The target was the ASCH domain-containing protein from Uabimicrobium amorphum.

Target sequence: MENPMSELKGKNLEYWQHYCREKNVAEDTYVEAGMAGNSEITDGLLHLYLQGKKTAGSGLVQDYKQSGDPLPKIGNHWIILDAQQNPRCIVKTIAVEFHLFKDIPLRIAIAEGEGDSSLEYWRKGHRIFFSAFLADLGIDDLDEAEIVTEFFELVWK

Starting binder: SFFREFLEEFGLSDDDPAVRYFEETFEEMIEEIRATEDKKERRQLRRAAGAFFRHWFARFLRAAQ

In silico complex, binder last:
Amino acid sequence: MENPMSELKGKNLEYWQHYCREKNVAEDTYVEAGMAGNSEITDGLLHLYLQGKKTAGSGLVQDYKQSGDPLPKIGNHWIILDAQQNPRCIVKTIAVEFHLFKDIPLRIAIAEGEGDSSLEYWRKGHRIFFSAFLADLGIDDLDEAEIVTEFFELVWK
Amino acid sequence: SFFREFLEEFGLSDDDPAVRYFEETFEEMIEEIRATEDKKERRQLRRAAGAFFRHWFARFLRAAQ
């Protein structure tokens, strides 16, 4: 069994251990450290998480299967880094939902906190983006593709 | 092709420096994803590209309205 905690080093490990001690969280809890975007836009996305405007993220289940990464699980933690790779907050996965793309509900579009939060714009944006990768992922019909949505709670700053 | 369809749908112009920047940067992200052999790393890169796309998608939708 792989333990991703062994991958934390330096200030990320210290940040994690401080949180765990203060909140009585087991240090071997699943945690990843990473930026929310590329170096250019990641500070803006981090700000959405810090303000509570972005509380969910969605991805294709086939992307996890192809990569071999585990699907999101309740209790997982994510240390969100800024553009200089400094730890800035921790979010905890508090819910995981699975929907076909065609069945994504409005509340997920709202929780993702991007654009105007309408379902129409959520669908249009995700359809345009995912269409660039359907062949790479072996997906024939996006409407029937399974989406995993992870809901987050900000637990540490 | 894909970017052209996107631009045409939203009435955006190649003359806009922000549009050119988005297109060039996103193309570089796609090429990096396709050039990366490690499947776990490819997924991480695709997640970052998705966030980048959605950030600019929201900006372009506001500009088109």

All structures and binding outcomes here were predicted by computation, and none was measured in an experiment.

## Step 1: positions 10, 43 and 57

The first binder replacements were phenylalanine 10 to glutamine, arginine 43 to tryptophan and phenylalanine 57 to glutamate. Both phenylalanines had touched target Lys124, and Arg43 had formed a salt bridge with target Asp69. So edited, the binder was predicted to bind less strongly, and the starting design remained the parent sequence, the best so far. No reliable complex emerged, leaving the cause uncertain.

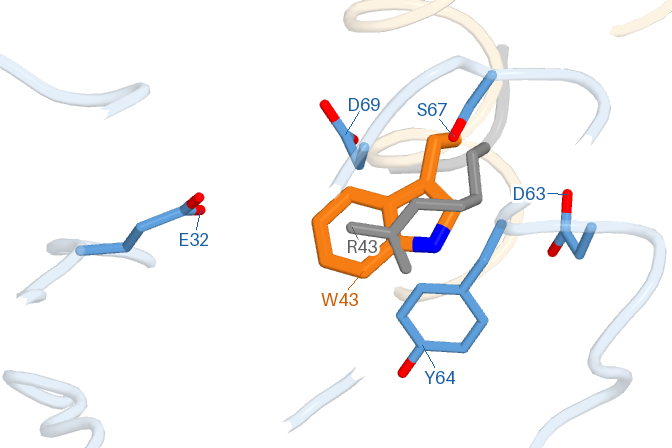
Arginine 43 to tryptophan near target Tyr64 and Asp69, with the old side chain gray, the new one orange and target residues blue. Here and below, any dashes link polar atoms that lie close in one sampled model; only those that persist from model to model count as bonds in the text.

## Step 2: position 55

Binder histidine 55, which lay against target Ile41, was changed to tyrosine. Following this replacement, the target was predicted to be bound better than by the parent sequence. Tyr55 reached both Ile41 and Leu45 on the target, probably covering this hydrophobic patch more fully with its larger ring. It was carried forward.

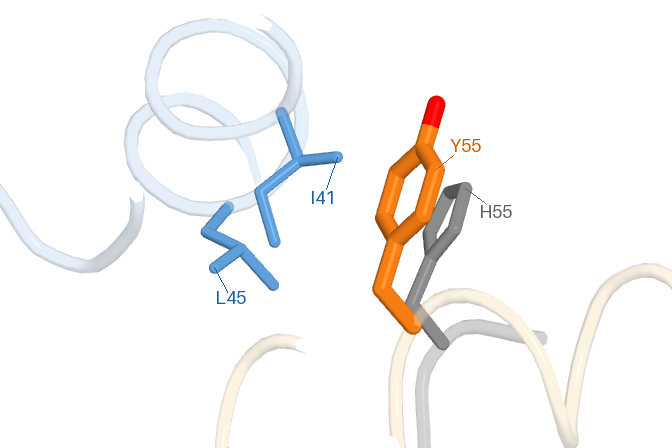
Histidine 55 to tyrosine beside target Ile41 and Leu45.

## Step 3: positions 46 and 57

Binder arginine 46 went to glutamine and phenylalanine 57 to leucine. The arginine had paired with target Asp63, and the ring had covered target Tyr121, Lys124 and Gly125. When these replacements went in, predicted affinity fell. Gln46 retained only target Phe133, and Leu57 grazed Gly125. The lost salt bridge or reduced packing could have been responsible.

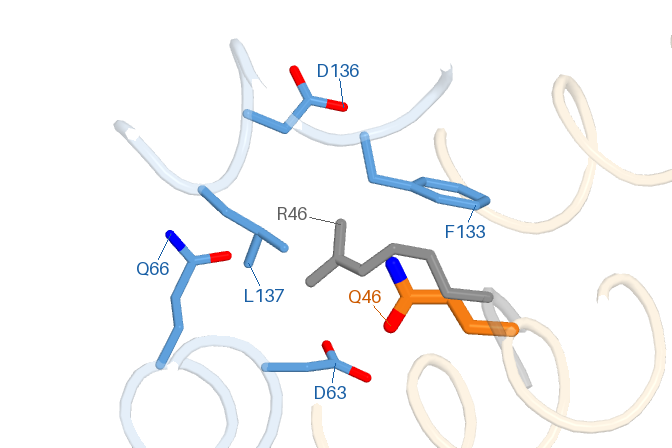
Arginine 46 to glutamine near target Asp63 and Phe133.

## Step 4: positions 9 and 43

Binder glutamate 9 went to asparagine and arginine 43 to histidine. They had formed salt bridges with target Lys124 and Asp69, respectively. With these replacements, computed affinity stayed about level, and the parent sequence was retained. The binder shifted, and its His43 hydrogen-bonded to target Glu32, perhaps offsetting the lost bridges.

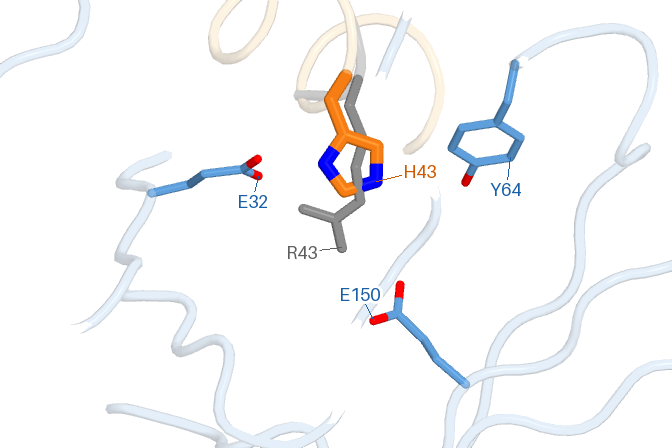
Arginine 43 to histidine near target Glu32 and Tyr64, with the old binder overlaid on the new pose.

## Step 5: positions 39, 40 and 53

Binder lysine 39 went to threonine, lysine 40 to arginine and phenylalanine 53 to tyrosine. The lysines had lain around target residues 66 to 69, and the ring against target Gly125, Ile128 and Phe129. This variant was predicted to bind worse. All three new residues hydrogen-bonded to the target backbone, but binder Tyr55 lost target Leu45. The added bonds may not have repaid the cost of displacing water.

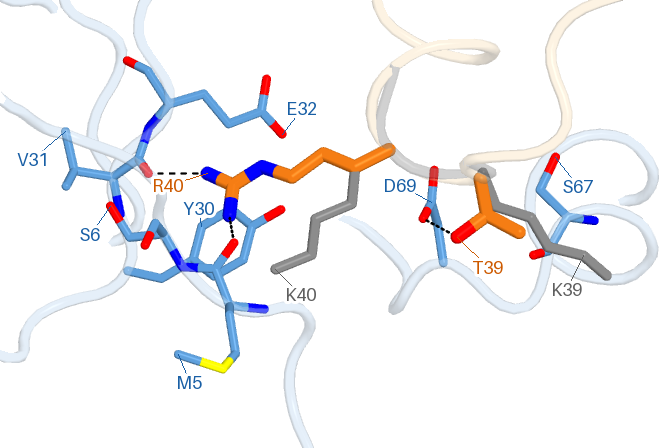
Lysine 40 to arginine and lysine 39 to threonine, overlaid near target Met5, Val31 and Ser67.

## Step 6: position 54

Binder arginine 54, in the third helix, went to phenylalanine. It had formed a salt bridge with target Glu114. The predicted consequence for complex formation was a gain. Phe54 still touched Glu114 and added target Gly125, His126 and Phe129, suggesting that this site rewarded aromatic packing over charge pairing. It joined the parent sequence.

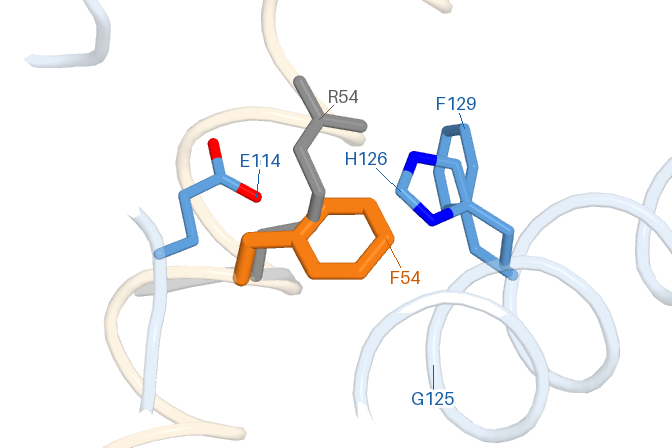
Arginine 54 to phenylalanine among target Glu114, His126 and Phe129.

## Step 7: positions 54 and 55

Binder phenylalanine 54 went to methionine and tyrosine 55 to glutamate. Their target partners had included Phe129 and Leu45, respectively. Edited this way, the binder was expected to bind less strongly. Both contacts disappeared, although Met54 reached target Tyr121. A flexible chain may have filled the first site poorly, or a carboxylate may have suited the hydrophobic second site badly.

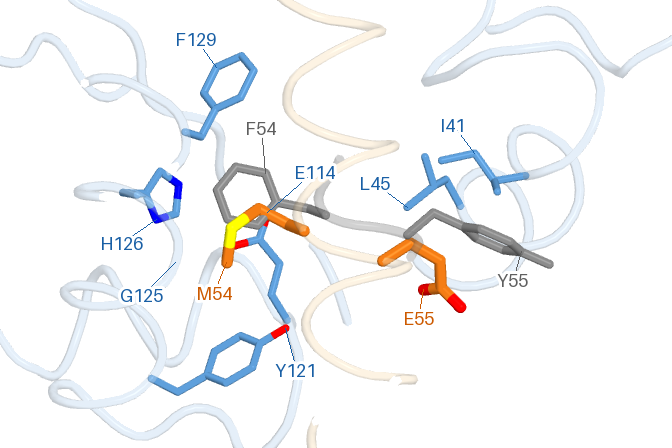
Phenylalanine 54 to methionine and tyrosine 55 to glutamate near target Leu45, Tyr121 and Phe129.

## Step 8: position 53

Binder phenylalanine 53, seated on target Gly125, Ile128 and Phe129, went to alanine. Afterward, the target was predicted to be bound far worse than by the parent sequence. The remaining methyl group reached only Phe129, probably leaving a cavity in the hydrophobic center of the interface.

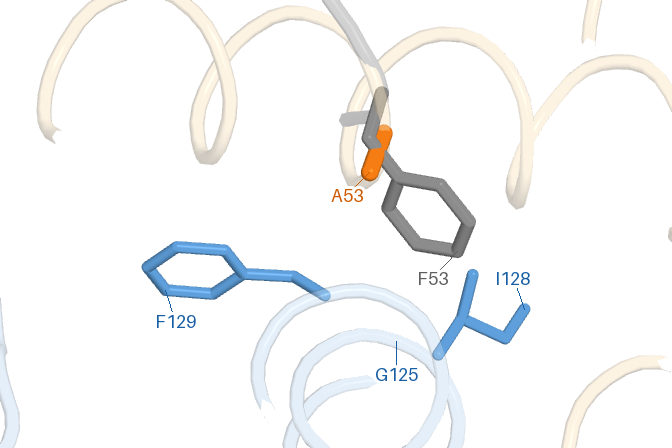
Phenylalanine 53 to alanine beside target Gly125, Ile128 and Phe129.

## Step 9: positions 43, 51 and 53

Binder arginine 43 went to methionine, alanine 51 to leucine and phenylalanine 53 to tyrosine. On the target, they had respectively paired with Asp69, brushed Ala36 and covered the Ile128 patch. Once these replacements were made, modelled affinity fell. Leu51 reached target Trp78, but Met43 lacked the salt bridge and Tyr53 lost Ile128. Both variants containing Tyr53 fared worse, though neither isolated its effect.

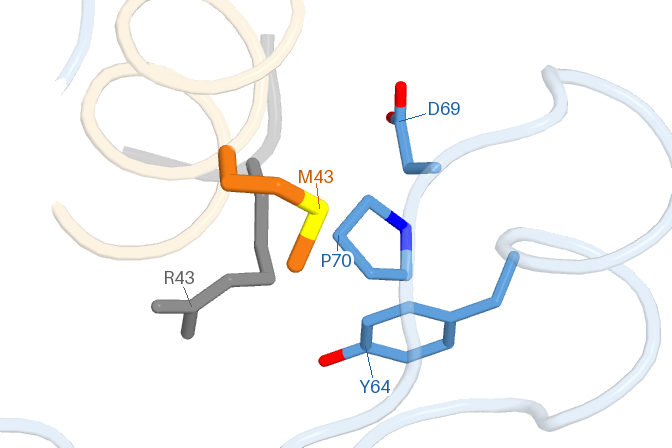
Arginine 43 to methionine, overlaid near target Tyr64 and Asp69.

## Step 10: position 53

Binder phenylalanine 53, still spanning target Gly125, Ile128 and Phe129, went to leucine. With this replacement, predicted affinity fell steeply. Leu53 kept the latter two contacts but missed Gly125. Hydrophobicity alone seemed insufficient, perhaps because glycine exposes a stretch of backbone that a flat ring covers well.

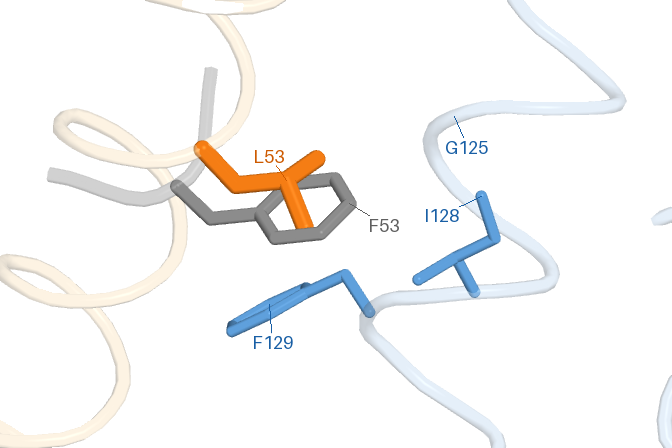
Phenylalanine 53 to leucine beside target Gly125, Ile128 and Phe129.

## Step 11: positions 9, 43 and 55

Binder glutamate 9 went to leucine, arginine 43 to lysine and tyrosine 55 to histidine. Their respective target partners had included Lys124, Asp69 and Leu45. This variant was computed to bind worse. Lys43 preserved its salt bridge, whereas Leu9 could form none and His55 lost Leu45. Given step 2, the return to histidine was a likely contributor.

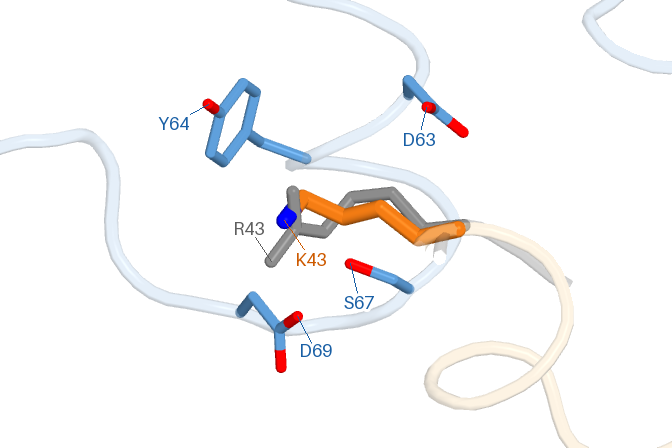
Arginine 43 to lysine near target Asp63, Tyr64 and Asp69.

## Step 12: positions 2 and 51

Binder phenylalanine 2, resting on target Ile128, went to leucine, and alanine 51, skimming target Ala36 and Gly37, went to glycine. The result was a predicted loss in binding. The binder moved, with its Leu2 touching target Arg127 and Ile128 and its Gly51 making little contact. Glycine's flexibility may have destabilized the third helix, but the replacements were not separated.

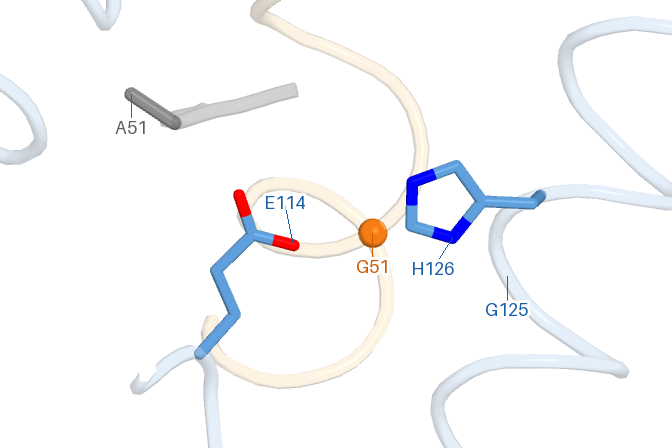
Alanine 51 to glycine, overlaid near target Glu114, Gly125 and His126.

## Step 13: position 30

Binder isoleucine 30, which met target Phe133 from the second helix, went to phenylalanine. Thus changed, the binder was predicted to bind less strongly. Phe30 added target Ala132, but the pose shifted and binder Ile33 lost Phe133. The ring was possibly too bulky for the existing arrangement.

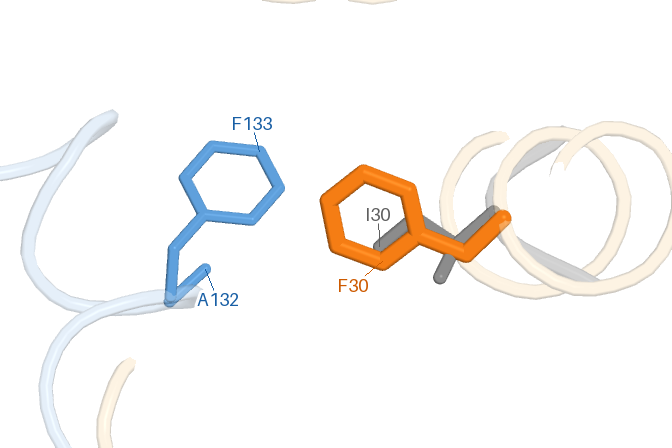
Isoleucine 30 to phenylalanine, overlaid beside target Ala132 and Phe133.

## Step 14: positions 50 and 51

Binder glycine 50 went to lysine and alanine 51 to aspartate. They had made only glancing contacts, around target Phe129 and Ala36. Following these replacements, the target was predicted to be bound better, and both were kept. In a shifted pose, Lys50 formed a salt bridge with target Glu112 and hydrogen bonds with target His126 and the Ser58 backbone. Asp51 hydrogen-bonded to target Tyr49. Together they probably exploited polar groups that the small residues could not engage.

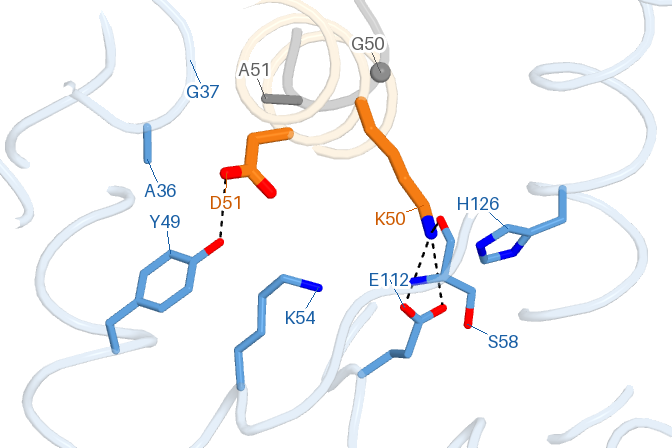
Glycine 50 to lysine and alanine 51 to aspartate among target Tyr49, Ser58, Glu112 and His126.

## Step 15: position 2

Binder phenylalanine 2, in the first helix, went to isoleucine. It had touched target Ile128, Ser131 and Ala132. When isoleucine went in, predicted affinity roughly held, and the parent sequence stood. Ile2 kept only Ile128, suggesting that the other two contacts contributed little.

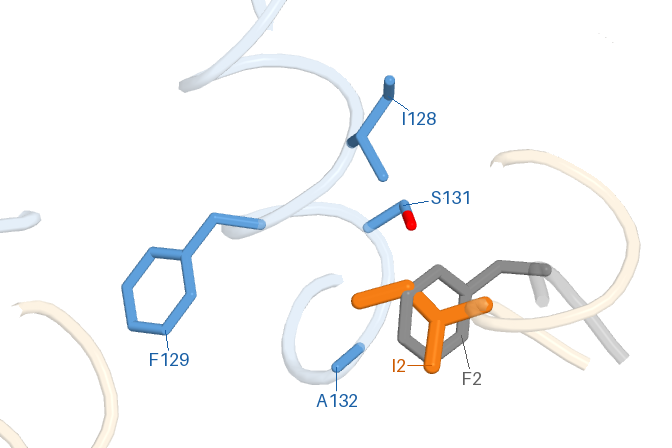
Phenylalanine 2 to isoleucine near target Ile128, Ser131 and Ala132.

## Step 16: position 54

Binder phenylalanine 54, nestled among target Glu114, Tyr121, Gly125 and His126, went to tyrosine. With the added hydroxyl, computed affinity fell sharply. Tyr54 kept those neighbors and added hydrogen bonds to target Trp122, Gly125 and His126, so the contacts did not explain the drop. Burying a polar group in a tight space may have been costly.

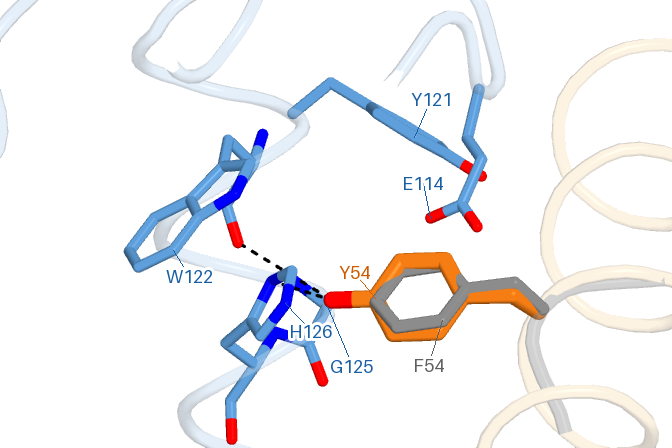
Phenylalanine 54 to tyrosine among target Trp122, Gly125 and His126.

## Step 17: positions 39, 48 and 57

Binder lysine 39 went to proline, alanine 48 to glutamate and phenylalanine 57 to leucine. On the target, they had respectively touched residues 68 to 70, Gly37, and the helix face from Tyr121 to Ile128. This variant was predicted to bind better and became the parent sequence. All three positions made less contact, with Leu57 keeping only Tyr121, but the binder repositioned and its Glu5 reached target Ile128. Proline may have suited the start of the third helix, although no single replacement could be credited.

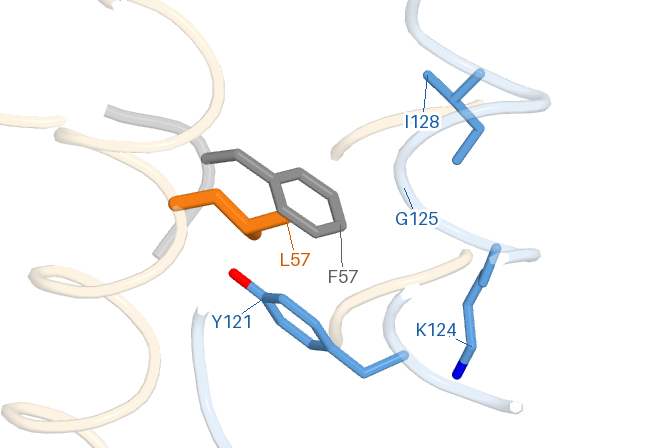
Phenylalanine 57 to leucine near target Tyr121, Lys124 and Ile128.

## Step 18: positions 9 and 42

Binder glutamate 9, against target Lys124 and Ile128, went to asparagine, and arginine 42, paired with target Asp136, went to lysine. The predicted effect on complex formation was negligible, and neither was adopted. Both kept their contacts, probably because position 9 no longer relied on charge and position 42 remained positive.

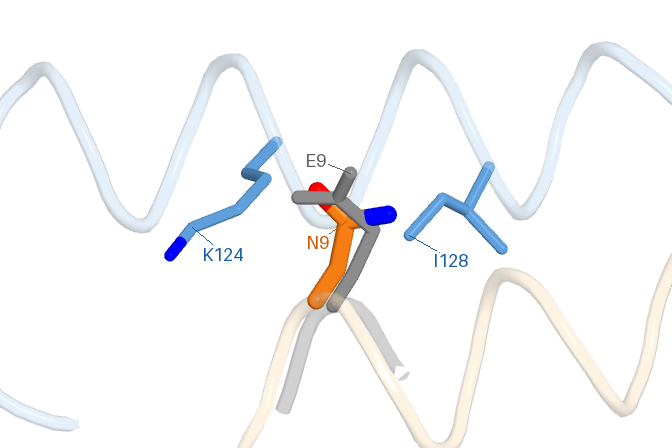
Glutamate 9 to asparagine beside target Lys124 and Ile128.

## What the predictions favored

The best design came from step 17, included the replacements from steps 2, 6 and 14, and was predicted to bind far better than the starting binder.

Final binder: SFFREFLEEFGLSDDDPAVRYFEETFEEMIEEIRATEDPKERRQLRREAKDFFFYWLARFLRAAQ

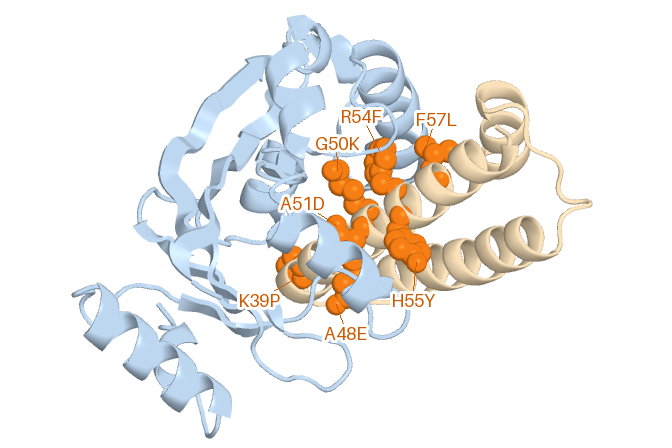
The final complex, with the target pale blue, the binder pale orange and side chains that differ from the start as orange spheres.

The predictions favored an aromatic core on the binder's third helix: Phe53 over target Gly125, Ile128 and Phe129, Phe54 against target Tyr121 and His126, and Tyr55 across target Ile41 and Leu45. Hydrophobic side chains from the other helices covered target Ile128, Phe129 and Phe133.

Around that core, they favored binder Lys50, paired with target Glu112 and accompanied by binder Asp51. Positive side chains at binder positions 40, 42, 43 and 46 met target Asp63, Asp69 and Asp136, although not every salt bridge appeared essential. Binder positions 2, 9 and 42 tolerated some variation.

The clearest things to avoid were a smaller, nonaromatic residue at binder position 53, a ring hydroxyl at 54 and a bulky ring at 30. Extra hydrogen bonds alone did not reliably improve predicted binding.